# Tuning a nanobody against a bacterial YlbF family regulator

The starting design was a 119-residue nanobody that sat across the helices of its target, a bacterial YlbF family regulator, using all three CDR loops and some framework. Every structure and outcome here was computed, and none has experimental support.

Target sequence: MDIIKMAREMGKEIQKSEIYANLNAAKKNNDEDEQLQDLIGQFNLKRIAINNQINDNQKHDEDEMRKLDSELKEIYNKILTNENMAAYNDAKNAMDDLMNQVSTILMHSVNGADPETCPSKQESGCSGSCSSCSGCH

Starting nanobody: QVQLQESGGGLVQSGGSLRLSCAASRNSPPLVSMGWYRQAPGNQRELVASILINDSTKYVDSVKGRFTISRDIAENTVYLQMNSLNPEDTAVYYCKGTDGIFYDALNYWGKGTQVTVSS

Backbone model:
């Protein structure tokens, strides 16, 4: 079977998965949360304002920069505590985990490991050889 | 099109200290996440430490208590203070930055800086 054809079939299976459906539902909930979208807009405007002040005169008032940094952090924390954003982050993490497992199997396979038995999760501490040390047999 | 520039690497004896710096392009707004990864020869690149824009930090277990990540928003720079270095810390250290909170987030990598710890 052609490797590229197999990758296209994998893409189709991903789109049928519950992980994909959950991520899309979470994205829709975020997009429809007007308070969350307003906070994201405020966050991005504040980032731009900080950058403009840093670049404008090559000089900055440390008190003003500390104030802007504090305001940016406050907005960011409000975004993080939004329930729709939390649900999105969970769905995104599940998709990222799936993609990391696929990538890890492929990497071990390129390095000569048995695709049926190699780990699907990256292991720390492997120091010199993926074919004979920790993380890949 | 954010560019990341690492500095501060070098050769140090076991037990010594180094401080890495990573400056983001002046035309870049503050990045949502910045961090350090390292790659020893023959190994995968691994997370060392990361810091979010709200100063929340994460460290790999092997460096906890020895390494400290911090940032300076006015200089658009992240730092990694590395204390009590040992030969196992020898690696190329890469700065990573993430711009954006949402599904449009972009990842940026520096070119890397060598850290070598001699016994």
């Amino acid at each position: 079977m052609d490797i590229i054809k197999m990758a296209r079939e994998m893409g189709k299976e991903i789109q049928k998965s519950e992980i994909y459906a959950n991520l899309n539902a979470a994205k829709k909930n975020n997009d429809e949360d007007e308070q969350l979208q307003d906070l994201i807009g405020q966050f991005n405007l504040k980032r731009i304002a900080i950058n403009n002040q840093i670049n404008d005169n090559q000089k900055h008032d440390e008190d003003e920069m500390r104030k802007l940094d504090s305001e940016l952090k406050e907005i960011y924390n409000k975004i993080l505590t939004n329930e729709n954003m939390a649900a999105y982050n969970d769905a995104k993490n599940a998709m990222d985990d799936l993609m990391n497992q696929v990538s890890t199997i492929l990497m071990h396979s390129v390095n000569g490991a048995d695709p049926e038995t190699c780990p699907s999760k990256q292991e720390s501490g492997c120091s010199g050889s993926c074919s004979s040390c920790s993380g890949c047999h | 099109q954010v560019q990341l520039q690492e500095s501060g690497g070098g050769l140090v004896q076991s037990g010594g200290s180094l401080r890495l710096s990573c400056a983001a392009s002046r035309n870049s707004p503050p990045l949502v996440s910045m961090g350090w990864y390292r790659q020893a020869p023959g190994n995968q690149r691994e997370l060392v430490a990361s810091i979010l824009i709200n100063d929340s930090t994460k460290y790999v277990d092997s460096v906890k208590g020895r390494f400290t990540i911090s940032r300076d928003i006015a200089e658009n720079t992240v730092y990694l203070q590395m204390n009590s270095l040992n030969p196992e810390d020898t690696a190329v250290y890469y700065c990573k930055g993430t711009d954006g909170i949402f599904y449009d987030a972009l990842n940026y990598w520096g070119k890397g800086t060598q850290v070598t710890v001699s016994s």

Residues are numbered sequentially along each chain, with no antibody numbering scheme.

The nanobody's V32, I53 and I101 gathered around the target's aromatic F43 and Y76. In CDR1, P29 and P30 lay against target R47, while F102 and Y103 in CDR3 reached target Y88. Salt bridges joined the binder's D99, D55 and R71 to the target's R47, K73 and D69, respectively.

## Step 1: I101→P

Predicted affinity was about the same with I101→P. The CDR3 isoleucine had nestled against target F43, Y76 and I79, whereas proline only grazed F43. Losing that hydrophobic packing might have been expected to cost something, and the contacts did not explain why it was tolerated. Isoleucine stayed.

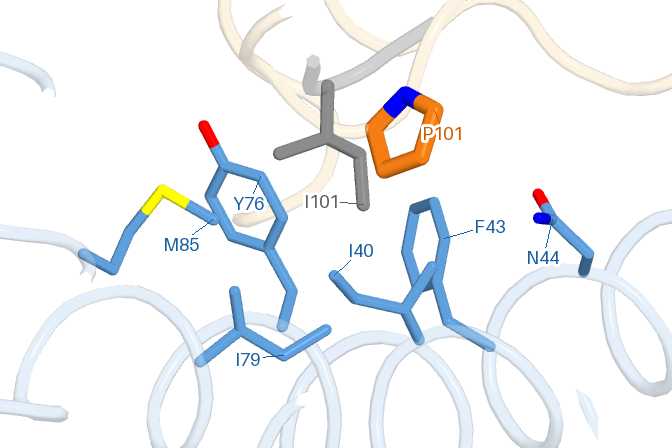
I101→P near target F43, Y76 and I79, with the old side chain in gray, the new one in orange and target residues in blue. Each close-up shows one of several predicted models, with close polar atoms joined by dashes; the text follows the consensus of the predictions, so the two can differ.

## Step 2: V32→R

V32→R was predicted to weaken binding. Valine in CDR1 had touched both target F43 and Y76, but arginine kept only Y76, and the nanobody shifted. Binder I101 lost target F43 and I79, while binder F102 moved onto those residues and Y76. The backbone hydrogen bond from binder N27 to target N51 also disappeared.

A long, charged side chain probably fitted poorly where a compact, nonpolar one had met the aromatic rings. The change was dropped.

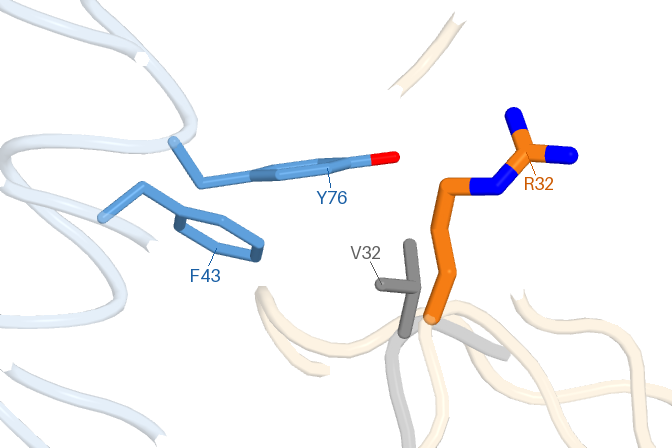
V32→R beside target F43 and Y76.

## Step 3: P29→D

P29→D left predicted affinity essentially unchanged. In CDR1, proline had rested on target R47 and N51. Aspartate kept R47, reached I48 and hydrogen-bonded to N51, but formed no salt bridge with the arginine. The cost of taking a carboxylate partly out of water may have offset the new contacts. Proline was retained.

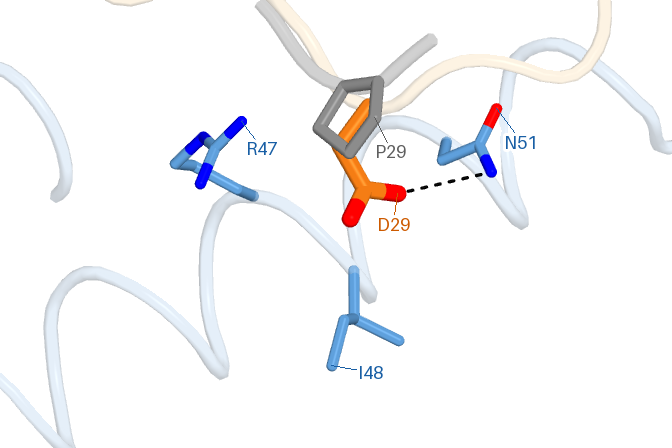
P29→D with target R47, I48 and N51.

## Step 4: I101→F

With I101→F, the nanobody was predicted to bind about as well as before. Phenylalanine preserved isoleucine's contacts with target F43, Y76 and I79 and extended to I40 and M85. Binder Y103 also gained a backbone hydrogen bond to target Y88.

Since neither proline nor phenylalanine moved the outcome, this position seemed tolerant of nonpolar side chains of quite different sizes. The starting design remained the best design so far.

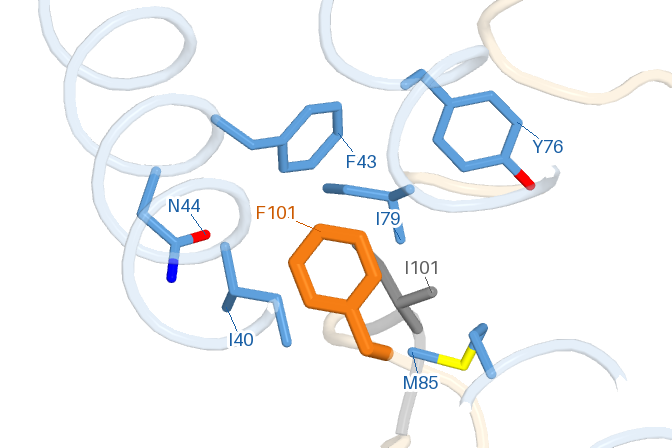
I101→F among target I40, F43, Y76, I79 and M85.

## Step 5: D55→E

Predicted affinity held steady after D55→E. The CDR2 aspartate had formed a salt bridge with target K73 while lying near the like-charged target D69. Glutamate kept the bridge, lay against K73 and escaped the close approach to D69. Either acid apparently served the lysine well enough, and the change was not kept.

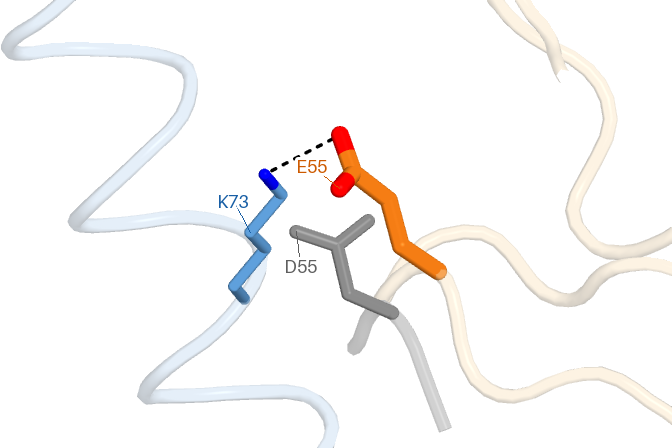
D55→E next to target K73.

## Step 6: F102→G

Predicted affinity rose with F102→G. The CDR3 phenylalanine had pressed against target N30, M85 and Y88, while glycine merely brushed Y88.

The lost contacts could not themselves explain a gain. One possibility was that the bulky ring had forced an awkward fit, and that removing it let the loop settle more comfortably. This became the best design so far, and later steps carried G102.

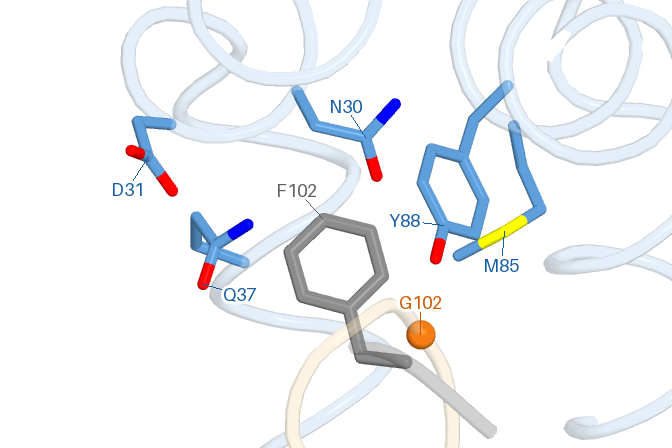
F102→G near target N30, M85 and Y88.

## Step 7: S28→G

S28→G made no appreciable difference to predicted binding. Serine and glycine both made only glancing contact with target N51, suggesting that the hydroxyl at this CDR1 position contributed little. Serine stayed.

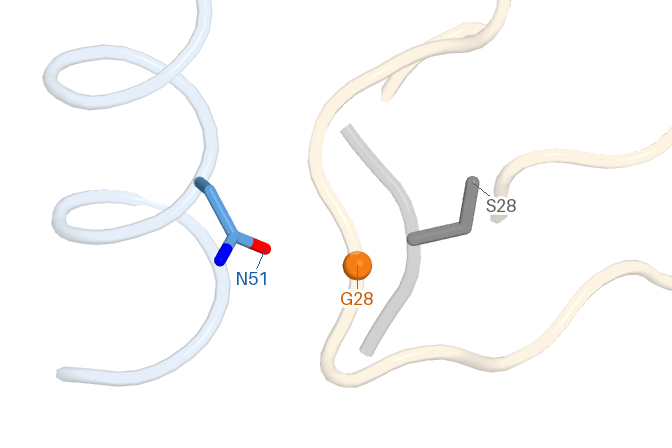
S28→G beside target N51.

## Step 8: R26→Y

R26→Y was predicted to neither strengthen nor weaken binding. In the best design so far, this CDR1 arginine only skimmed target N51 and N55, and tyrosine skimmed just N55. Trading a charge for an aromatic ring probably mattered little so near the rim of the interface. The change was set aside.

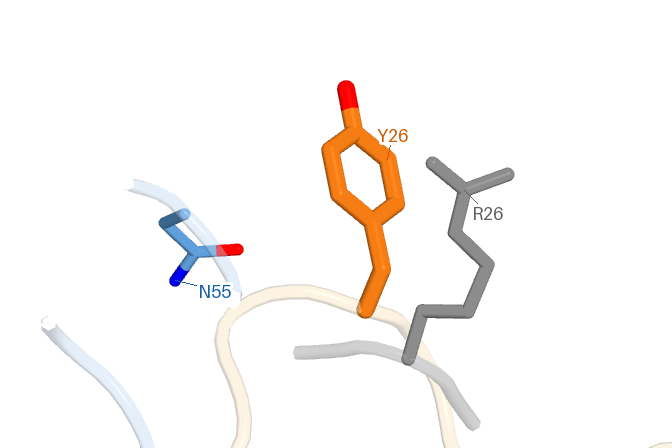
R26→Y near target N55.

## Step 9: P30→T

The predicted stability of the complex was similar after P30→T. Threonine kept the CDR1 proline's packing and backbone hydrogen bond with target R47, but lost target I50. Elsewhere, framework Q44 gained a hydrogen bond to target T104. A backbone bond does not require a particular side chain, which may explain the tolerance. P30 was retained.

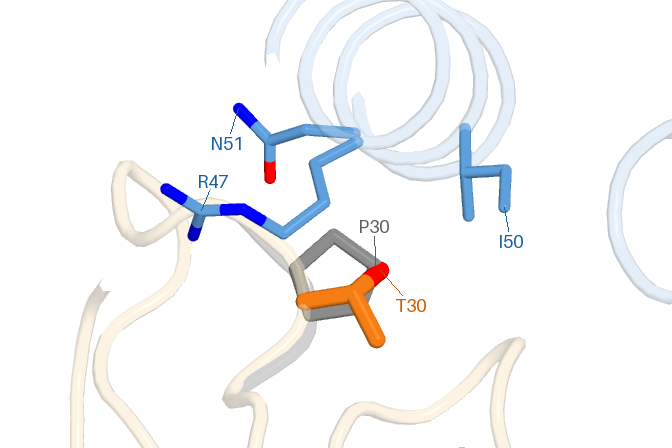
P30→T with target R47, I50 and N51.

## Step 10: P29→L

P29→L was predicted to strengthen binding. Leucine kept proline's contacts with target R47 and N51 and added I48. Framework G42 also picked up a backbone hydrogen bond to target N111.

Aspartate had reached I48 too without any benefit, so reach alone was unlikely to be the answer. Leucine's nonpolar branches were plausibly a better match for the isoleucine and the hydrocarbon stem of R47, although aspartate had been tried before G102 was in place. L29 joined G102 in the best design so far.

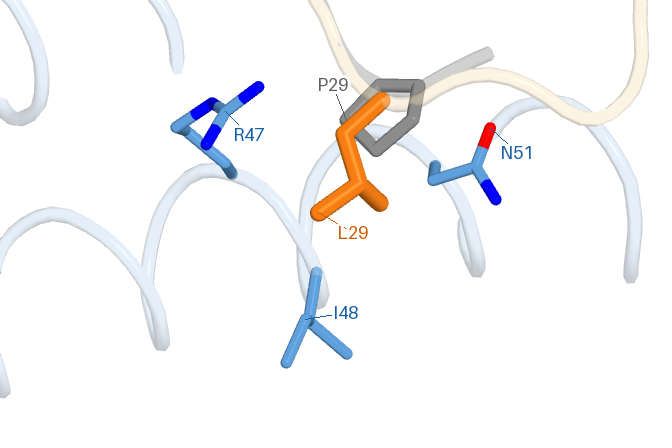
P29→L against target R47, I48 and N51.

## Step 11: N107→D

Predicted affinity barely moved with N107→D. Neither residue at this CDR3 position made lasting contact with the target, so the added charge had no obvious partner. The bond between binder G42 and target N111 vanished without an evident penalty, hinting that it was not the source of the previous gain. Asparagine stayed.

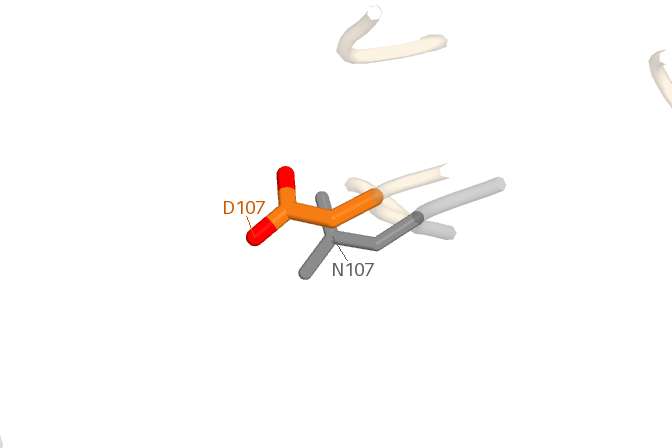
N107→D, with no target residue close enough to be drawn.

## Step 12: D55→E

Tried on the design carrying L29 and G102, D55→E again left predicted affinity about level. Both acids formed the salt bridge with target K73, and glutamate also leaned on that lysine. This time it was glutamate that came close to target D69, and binder G42 lost its bond to target N111. The salt bridge was the constant feature, and the longer side chain offered no advantage. D55 was kept.

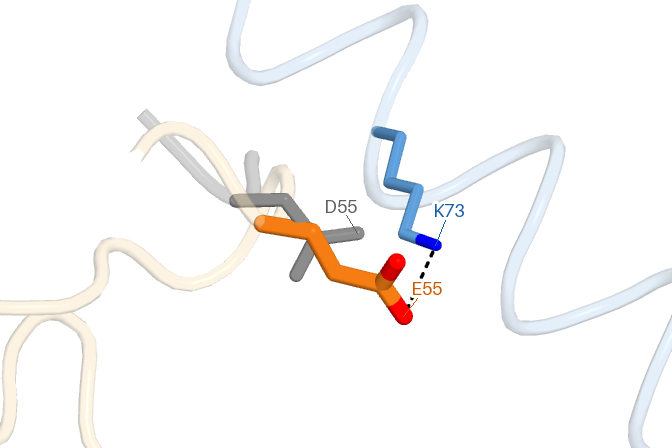
D55→E alongside target K73.

## Step 13: G102→A

The G102→A variant was predicted to bind much like the best design so far. Alanine's methyl group turned glycine's faint contacts with target M85 and Y88 into proper packing, and binder Y103 gained a backbone hydrogen bond to Y88.

That alanine matched glycine suggested that the earlier gain came from shedding bulk, more than from glycine's special flexibility. Glycine remained in place.

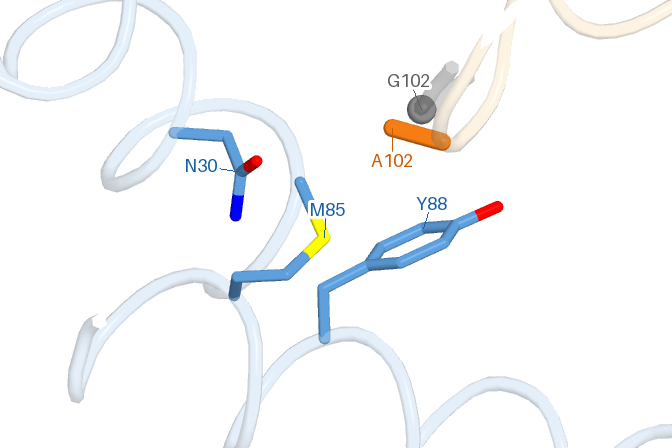
G102→A near target N30, M85 and Y88.

## Step 14: Y103→P

Y103→P was predicted to stabilize the complex. The CDR3 tyrosine had lain against target K27 and Y88, and by this stage no longer showed its original hydrogen bond to target D31. Proline held both packing contacts and added target N30.

Its compact ring may have fitted this surface more closely, and its restricted backbone may have steadied the loop beside the flexible G102. The change was carried forward.

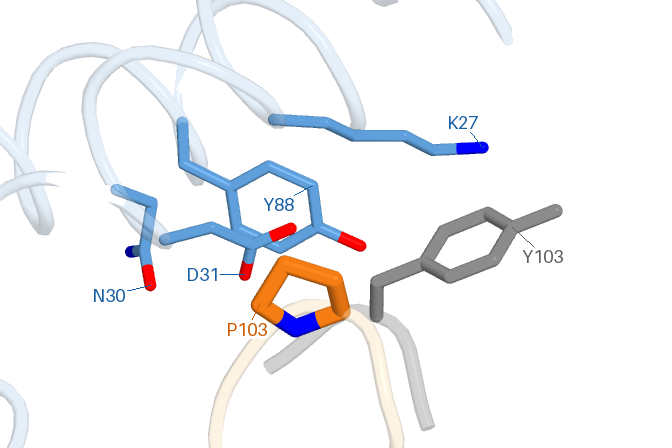
Y103→P with target K27, N30, D31 and Y88.

## Step 15: M34→R

Predicted affinity was little affected by M34→R. Neither methionine nor arginine at this CDR1 position engaged the target consistently, although framework I73 gained contact with target D69. Unlike arginine at position 32, this one lay outside the contact surface, which probably explained its tolerance. Methionine stayed.

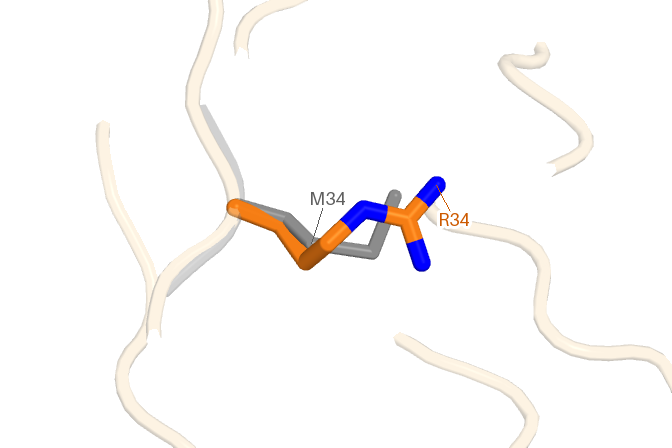
M34→R, with no target residue near enough to be shown.

## The resulting design

The best design overall combined P29→L + F102→G + Y103→P. Its predicted affinity was far higher than that of the starting design, and its interface was modelled with confidence.

Final nanobody: QVQLQESGGGLVQSGGSLRLSCAASRNSLPLVSMGWYRQAPGNQRELVASILINDSTKYVDSVKGRFTISRDIAENTVYLQMNSLNPEDTAVYYCKGTDGIGPDALNYWGKGTQVTVSS

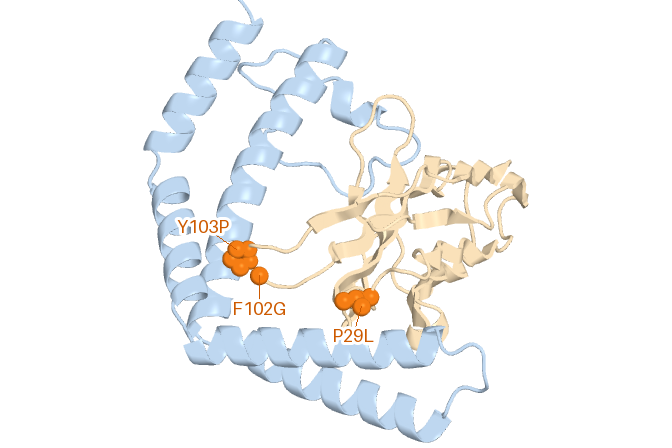
The whole final complex, with the target in pale blue, the binder in pale orange and side chains that differ from the start as orange spheres.

## What this target wants from a binder

The predictions favored a nonpolar core over target F43 and Y76, supplied by binder V32, I53 and I101. Position 101 accepted smaller and larger nonpolar residues, but arginine at 32 was the change to avoid. In CDR1, they favored leucine at 29 against target R47 and I48, with proline or threonine at 30 keeping the backbone bond to R47.

Near target Y88, they favored compact CDR3 residues over large aromatics: glycine or alanine at 102, and proline at 103.

Around the core, either acid at binder position 55 paired with target K73. Binder D99 and R71 kept their salt bridges to target R47 and D69, N54 hydrogen-bonded to target N77, and framework Q44 met target T104 and M107, though none of these four binder residues was varied. The changes tried at binder positions 26, 28, 34 and 107 offered no predicted gain. Extra contacts alone were an unreliable guide, and the predictions appeared to favor side chains whose size and polarity suited the local surface.